User: A phenylalanine on a target helix sits among several side chains of my nanobody. The target is a PTS EIIA type-4 domain-containing protein from Coriobacteriaceae. How do the two meet?

Target sequence: MSFGIILATHAHIGEALLEGAEMLAGKQDRVKALSLTEDTSVEQFEAQFNASYDTLRQSCDFIVVLCDIYGGSPFNVTSRTLLSGKELIAFTGVNLPILIDLLFSGDLTPDEVRAHVAETASTSIQEVKVQFAEESEEDDLDL

Starting nanobody: DVQLQASGGGSVQAGGSLRLSCVASQNLSEFNMVGWYRQVPGSQRERVALIARDYMQYAGSVEGRFTISRDNAKNSIYLQMNNLKPEDSAVYYCRAQSKNSYWGQGTQVTVSS

This is the structural model for those sequences.
């Protein structure tokens, strides 16, 4: 199944994530980034969300919504759209690894998308560690 | 209209190594993302590794054992597979993506215990 992506975020978080993804992966036509700013009413944001959904659904079987945080207005708009019975699944806590993995995955079913997001989320945040000695097993940074 | 030809599969004992190759019929450098998938019959296709520019991502089950690379001058994508396990047995498919995406025909990897 083909899917489109809506990045639904506060401020320009979604636009910045898309910019970063396009730097790595090239231009992406199946992604829309929506920004809830101080100058955007929730009603205007919801109108933009619905327009983006309708545009993407012209060529995609379902929509994956990626929100920044749980419980904010982008999340609430997404939740209302889910309850209306539209063809979408949604996640919060988006990061660049999750976005890149979905952009590379090609056509997926909704269950395959759930599996991809869960796998990438479990591995996408790692502590940066530095090794100072090539052959030393006693380096404290290796603990 | 790009064709991808995967090769390098075969049978190996557990702990062994294989190197998969994937040759593109046209200019591989025009593809921003390249990678490898694998599939066991009756299961969903699993993403094994990808390259997006200077970023590389691996499935957790292969991290530290597999290394993806690309050589644009040779129009080739590689997967070095070390310390192979029976659960790595699958058909491996290469993929190249930009605006359009293309798949290789697959190469069988069989790891015996």
């Amino acid at each position: 199944m083909s899917f489109g992506i809506i990045l639904a975020t506060h401020a320009h978080i979604g636009e910045a994530l898309l910019e970063g993804a396009e730097m790595l992966a090239g231009k992406q036509d199946r992604v829309k980034a929506l920004s809830l700013t101080e100058d955007t009413s929730v009603e205007q944001f919801e109108a933009q969300f619905n327009a983006s959904y309708d545009t993407l659904r012209q060529s995609c079987d379902f929509i994956v919504v990626l929100c920044d945080i749980y419980g904010g207005s982008p999340f609430n708009v997404t939740s209302r759209t889910l309850l209306s019975g539209k063809e979408l699944i949604a996640f919060t806590g988006v990061n660049l690894p999750i976005l890149i993995d979905l952009l590379f995955s090609g056509d997926l079913t909704p269950d395959e998308v759930r599996a991809h997001v869960a796998e990438t989320a479990s591995t996408s945040i790692q502590e940066v560690k530095v090794q100072f000695a090539e052959e030393s097993e006693e380096d404290d940074l290796d603990l | 209209d790009v064709q991808l030809q995967a090769s390098g599969g075969g049978s190996v004992q557990a702990g062994g190594s294989l190197r998969l190759s994937c040759v593109a019929s046209q200019n591989l450098s025009e593809f921003n993302m390249v990678g490898w998938y694998r599939q066991v019959p009756g299961s969903q296709r699993e993403r094994v590794a990808l390259i997006a520019r200077d970023y590389m991502q691996y499935a957790g089950s292969v991290e530290g054992r597999f290394t993806i690379s690309r050589d644009n001058a040779k129009n080739s994508i590689y997967l070095q597979m070390n310390n192979l396990k029976p659960e790595d047995s699958a058909v491996y498919y290469c993929r190249a993506q930009s605006k359009n995406s293309y798949w290789g025909q697959g190469t069988q990897v069989t790891v015996s215990s």

Advisor: Every structure and outcome here comes from computed models, not measurements. Numbering runs sequentially along each chain, without an antibody scheme.

That phenylalanine is target F104. The binder surrounds it with M33 in CDR1, L50 in CDR2, R95 and Q97 in CDR3, and framework residues Y37 and R47. Nearby, binder A52, R53 and Y55 lie against target L24, while binder R47 forms a salt bridge with target D101.

User: Taking this as the parent, does the variant with L50H, R95F and K99E become less sticky toward the target?

Advisor: Yes, it is predicted to be far less sticky. In the parent, binder L50 rests on target I100 and F104, binder R95 hydrogen-bonds to the F104 backbone, and binder K99 has no lasting contact. The variant cannot be placed reliably. Histidine may be too polar for that patch, and a phenylalanine side chain cannot donate the hydrogen bond, but the effects are not separable.

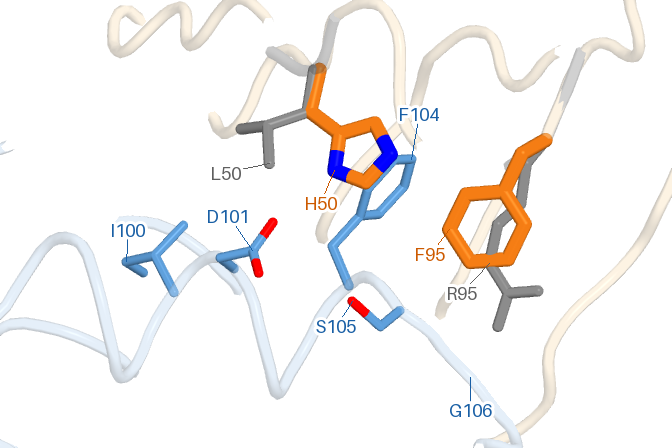
R95F and L50H overlaid on the parent's pose near target I100 and F104, with old side chains gray, new ones orange and target residues blue. Throughout, dashed lines are the polar contacts of just the one model drawn; only those that persist from model to model count as bonds in the text.

User: Tell me plainly whether R95L helps or harms binding.

Advisor: It helps predicted binding, and this variant becomes the parent. Leucine gives up the hydrogen bond to the target F104 backbone but still lies against that residue. Binder Y37 shifts its hydrogen bond from target F104 to S105 and reaches target H116, while binder R47 gains a salt bridge with target E119. The benefit may come from these neighbouring adjustments as much as from leucine itself.

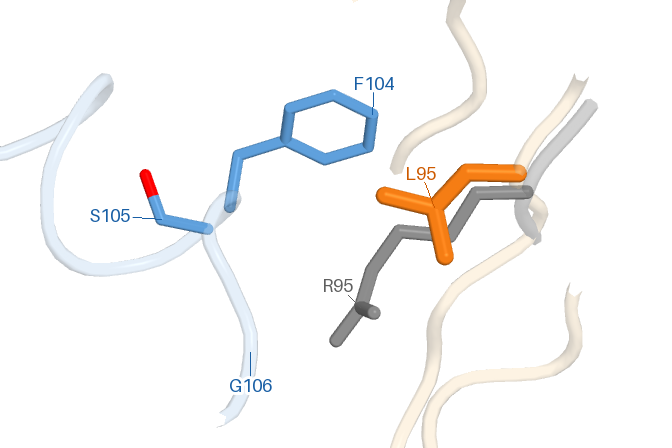
R95L beside target F104, S105 and G106.

User: Is the binder improved by S101K?

Advisor: It appears not; predicted binding worsens sharply. Binder S101 in CDR3 only grazes target G106, and with lysine no dependable arrangement emerges. A long, charged side chain may be hard to fit beside this target loop.

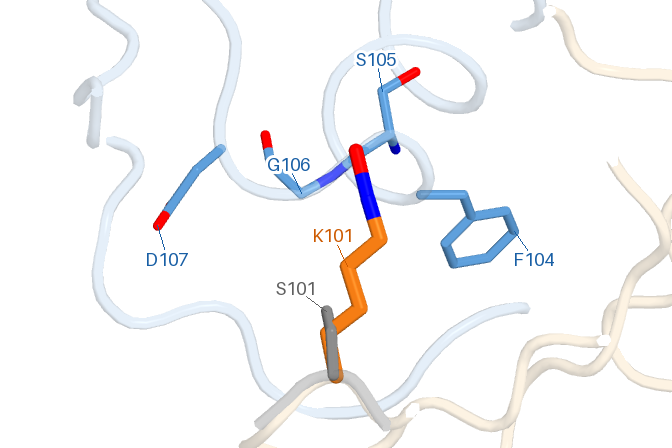
S101K near target F104, S105, G106 and D107.

User: Compared with the parent, does the variant with V34M, Q57M and A59N bind better?

Advisor: No, modelled binding declines. Binder Q57 hydrogen-bonds to the backbone of target P97; methionine loses that bond, though it touches target P97 and D101. Binder N59 meets target E119 more fully than alanine does, binder R47 settles against target D101, and binder position 34 still only skims target F104. The lost hydrogen bond may outweigh the added contact, though no mutation is isolated.

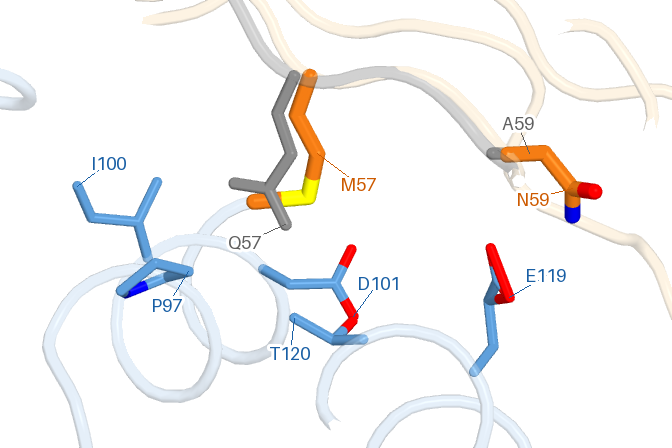
Q57M and A59N with target P97, D101 and E119.

User: Predict the direction in which N100D shifts affinity.

Advisor: Neither direction; predicted affinity is about the same, and the parent stays. Neither asparagine nor aspartate at this CDR3 position keeps hold of the target, which probably explains why the added charge matters little.

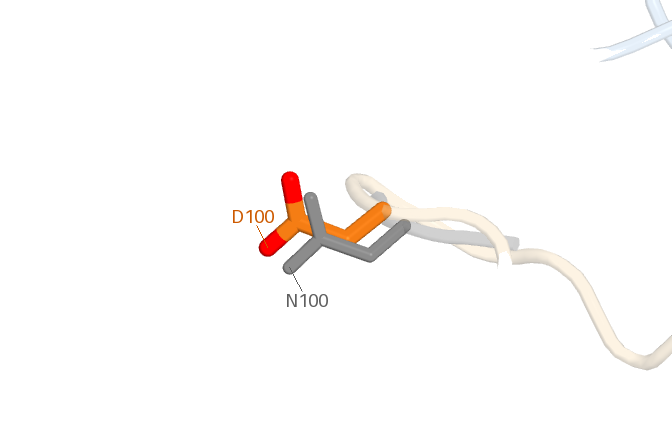
N100D on the binder, with no target residue close enough to draw.

User: Assess whether the variant with Y55F, Y58N and S101T is likely to gain or lose affinity.

Advisor: It is expected to lose a great deal. In the parent, binder Y55 lies on target L24 and I100, while binder Y58 and S101 brush target E119 and G106 respectively. The variant has no trustworthy pose. Phenylalanine keeps the ring and the other contacts are marginal, so they do not explain a loss this large.

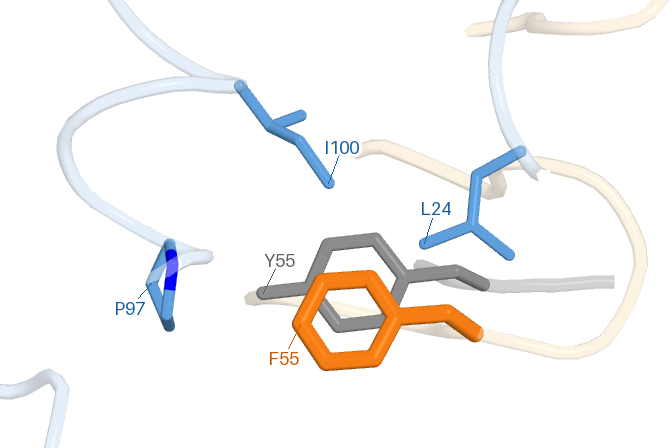
Y55F among target L24, P97 and I100.

User: With L50I, does the binder become less sticky?

Advisor: Yes, much less sticky in the prediction. Binder L50 spans target I100 and F104, and the isoleucine variant finds no convincing fit. The two side chains match in size and are both hydrophobic, so shape is the likely issue: isoleucine branches closer to the backbone.

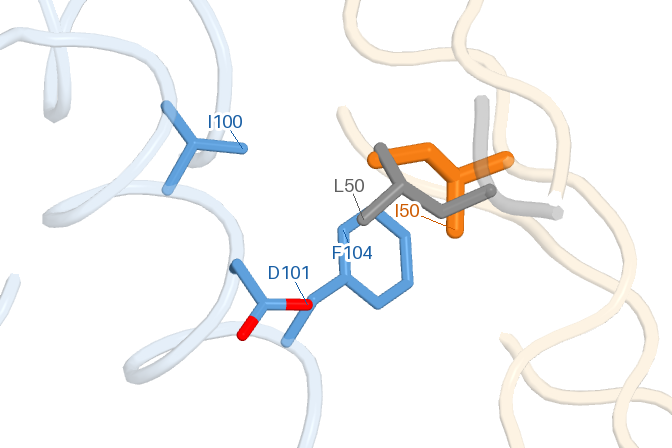
L50I facing target I100, D101 and F104.

User: Do M33L, L50I and A59H together help or harm?

Advisor: They harm predicted binding severely. In the parent, binder M33 touches target A25, L103 and F104, and binder A59 just reaches target E119. The new contacts are too uncertain to describe. L50I is damaging alone and could account for this, so little can be inferred about its companions.

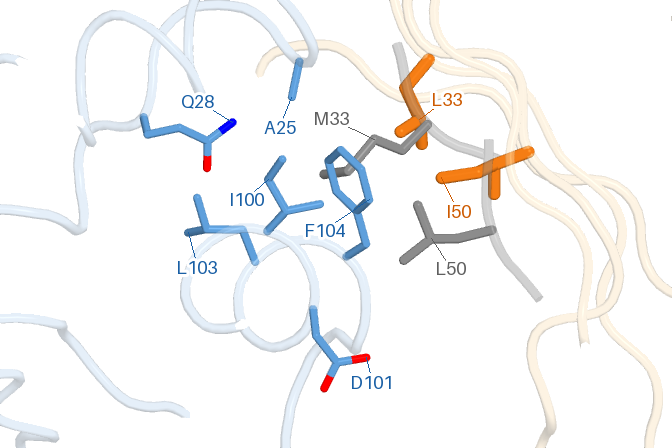
M33L and L50I near target A25, I100, L103 and F104.

User: Is the binder improved by L50G?

Advisor: It appears not; computed binding worsens. Glycine loses target I100 and hardly reaches F104. Binder Y37 also lets go of target F104, S105 and H116, although binder R47 gains a hydrogen bond to the target D101 backbone. The drop is smaller than with isoleucine, suggesting that a gap here is easier to tolerate than a differently branched side chain.

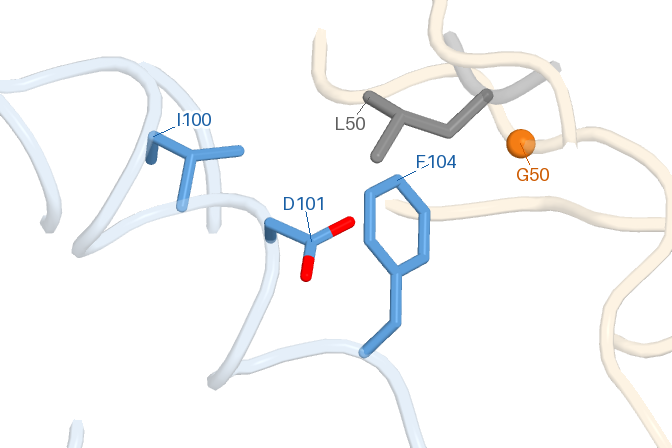
L50G opposite target I100, D101 and F104.

User: Against the parent, does binding improve with R53K, Y58V and Q97Y?

Advisor: No, predicted binding declines steeply. Binder R53 and Q97 hydrogen-bond to the target backbone at M23 and L103 respectively, while binder Y58 is peripheral. The variant's placement is unresolved. Backbone hydrogen bonds need precise reach and direction, which lysine and tyrosine may not supply, but the blame cannot be divided.

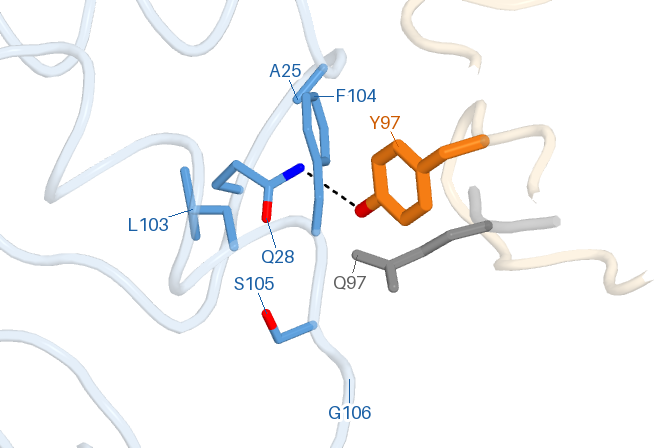
Q97Y near target A25, L103 and F104.

User: Which way do R53L, Y55G and L95Y shift affinity?

Advisor: Downward; predicted affinity drops a long way. No reliable complex emerges, so the explanation rests on chemistry. Leucine cannot make binder R53's hydrogen bond to target M23, glycine removes the ring covering target L24 and I100, and tyrosine adds bulk beside target F104. Any of these could contribute.

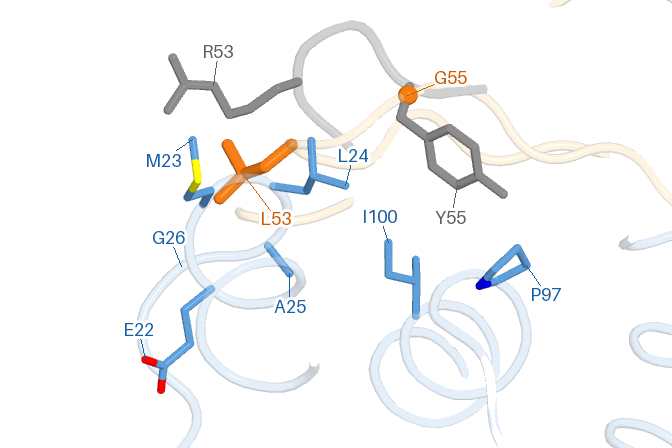
R53L and Y55G overlaid on the parent's pose near target M23, L24 and I100.

User: Is the variant with R53W, L95Q and S101V likely to gain or lose affinity?

Advisor: It is predicted to lose heavily, and its position on the target is unclear. Tryptophan may not reproduce arginine's bond to the target M23 backbone, glutamine puts a polar group where leucine meets target F104, and valine adds branching near target G106. Their separate costs are unknown.

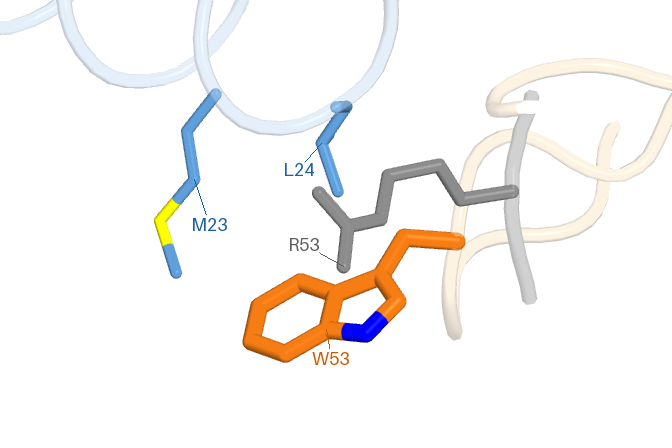
R53W beside target M23 and L24.

User: Does L95M make the binder less sticky?

Advisor: Yes, far less sticky as modelled. Binder L95 leans on target F104, whereas methionine yields no credible pose. Hydrophobic character alone seems insufficient at this position, though the contacts do not show why the penalty is so large.

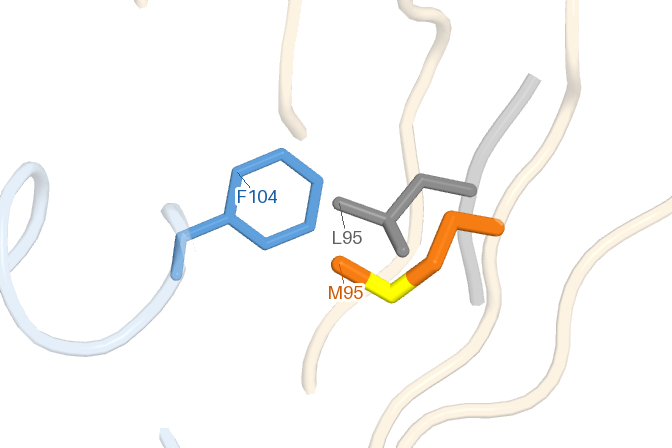
L95M next to target F104.

User: Tell me whether L50F, Q57E and S101T help or harm.

Advisor: They do great harm to predicted binding, leaving no settled fit. Phenylalanine may crowd the space leucine fills against target I100 and F104. Glutamate cannot donate glutamine's hydrogen bond to the target P97 backbone and brings negative charge near target D101. Threonine enlarges the binder residue by target G106. Each is a plausible cause, but none is isolated.

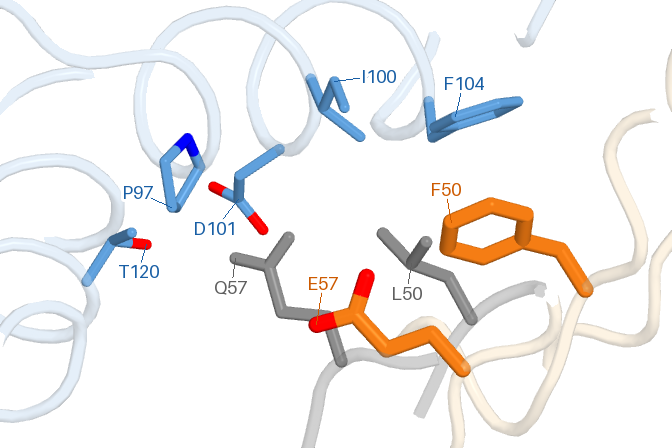
L50F and Q57E with target P97, I100, D101 and F104.

User: Does A52E improve the binder?

Advisor: It appears not; expected binding is much worse. Binder A52 sits against target L24, and the glutamate variant cannot be positioned with confidence. A larger, charged side chain probably suits this hydrophobic spot poorly, since burying it means shedding water.

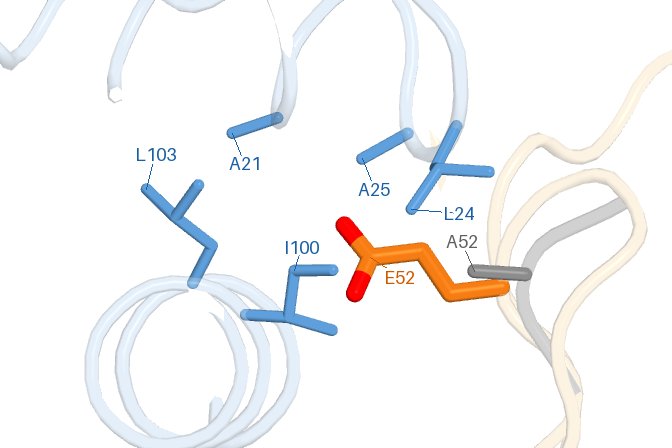
A52E overlaid on the parent's pose near target L24, A25, I100 and L103.

User: Compared with the parent, does the variant with M56S, L95R and N100G bind better?

Advisor: No, computed binding falls a long way. Binder R95 lies against target F104 and hydrogen-bonds to the backbone of F104 and S105. However, binder Y37 loses target S105 and H116, and binder R47 loses its salt bridge with target E119. Binder positions 56 and 100 have no stable contact before or after. The framework losses may explain the decline, but which mutation drives them is uncertain.

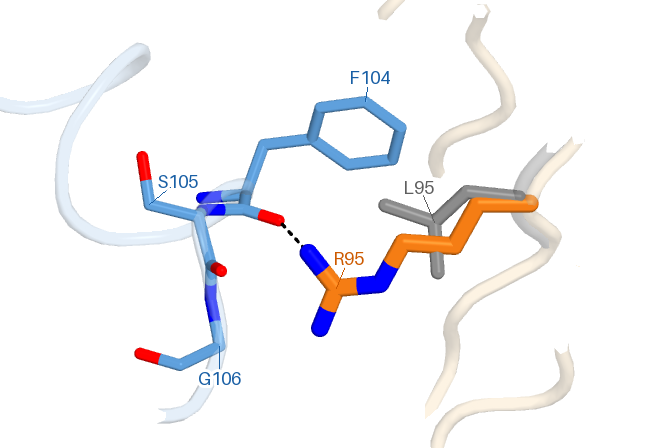
L95R beside target F104, S105 and G106.

User: Predict how M56L, L95R and S101G shift affinity.

Advisor: Upward; predicted affinity rises, and this variant becomes the parent. Binder R95 keeps leucine's contact with target F104 and adds a hydrogen bond to its backbone, and this time binder Y37 retains its bond to target S105. Binder R47 trades contact with target F104 for a closer fit against D101, while binder M33 loses target L103 and binder Y37 loses target H116.

Neither L56 nor G101 of the binder holds a lasting contact. Since L95R appears in both a worse and a better variant, its value seems to depend on its surroundings. Glycine might let CDR3 settle differently, but that is only an inference.

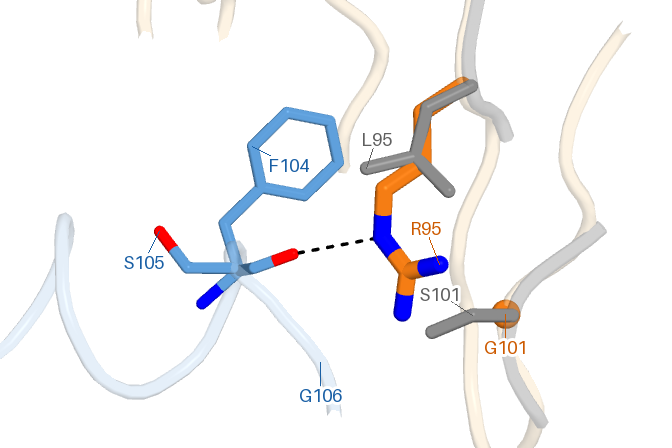
L95R and S101G near target F104, S105 and G106.

User: Which design comes out best overall?

Advisor: That latest parent, which is predicted to bind far better than the start, with moderate confidence in its interface. Because binder position 95 returns to arginine, it differs from the start only by M56L and S101G.

Final nanobody: DVQLQASGGGSVQAGGSLRLSCVASQNLSEFNMVGWYRQVPGSQRERVALIARDYLQYAGSVEGRFTISRDNAKNSIYLQMNNLKPEDSAVYYCRAQSKNGYWGQGTQVTVSS

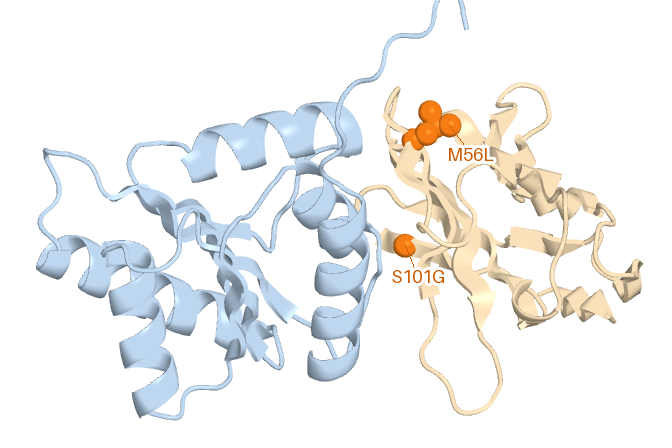
The whole final complex, with the target pale blue, the binder pale orange and side chains that differ from the start as orange spheres.

User: What does this target want from a binder?

Advisor: The predictions favor a closely shaped hydrophobic cover over target F104, I100, L24 and A25. That means leucine at binder position 50 and a small residue such as alanine at 52. Binder M33 and Y55 complete the cover, though neither is changed alone.

Around it, the favored design has hydrogen-bond donors reaching the target backbone: binder R53 to M23, Q97 to L103 and R95 to F104. The framework contributes too, with binder Y37 bonding to target S105 and binder R47 pairing with target D101. At binder position 95, leucine is preferred in the starting sequence, while arginine serves well alongside L56 and G101, so residues without direct contacts appear to matter.

On the binder, the predictions argue against isoleucine or glycine at 50, glutamate at 52, methionine at 95 and lysine at 101. Even a conservative mutation beside target F104 can carry a large predicted cost.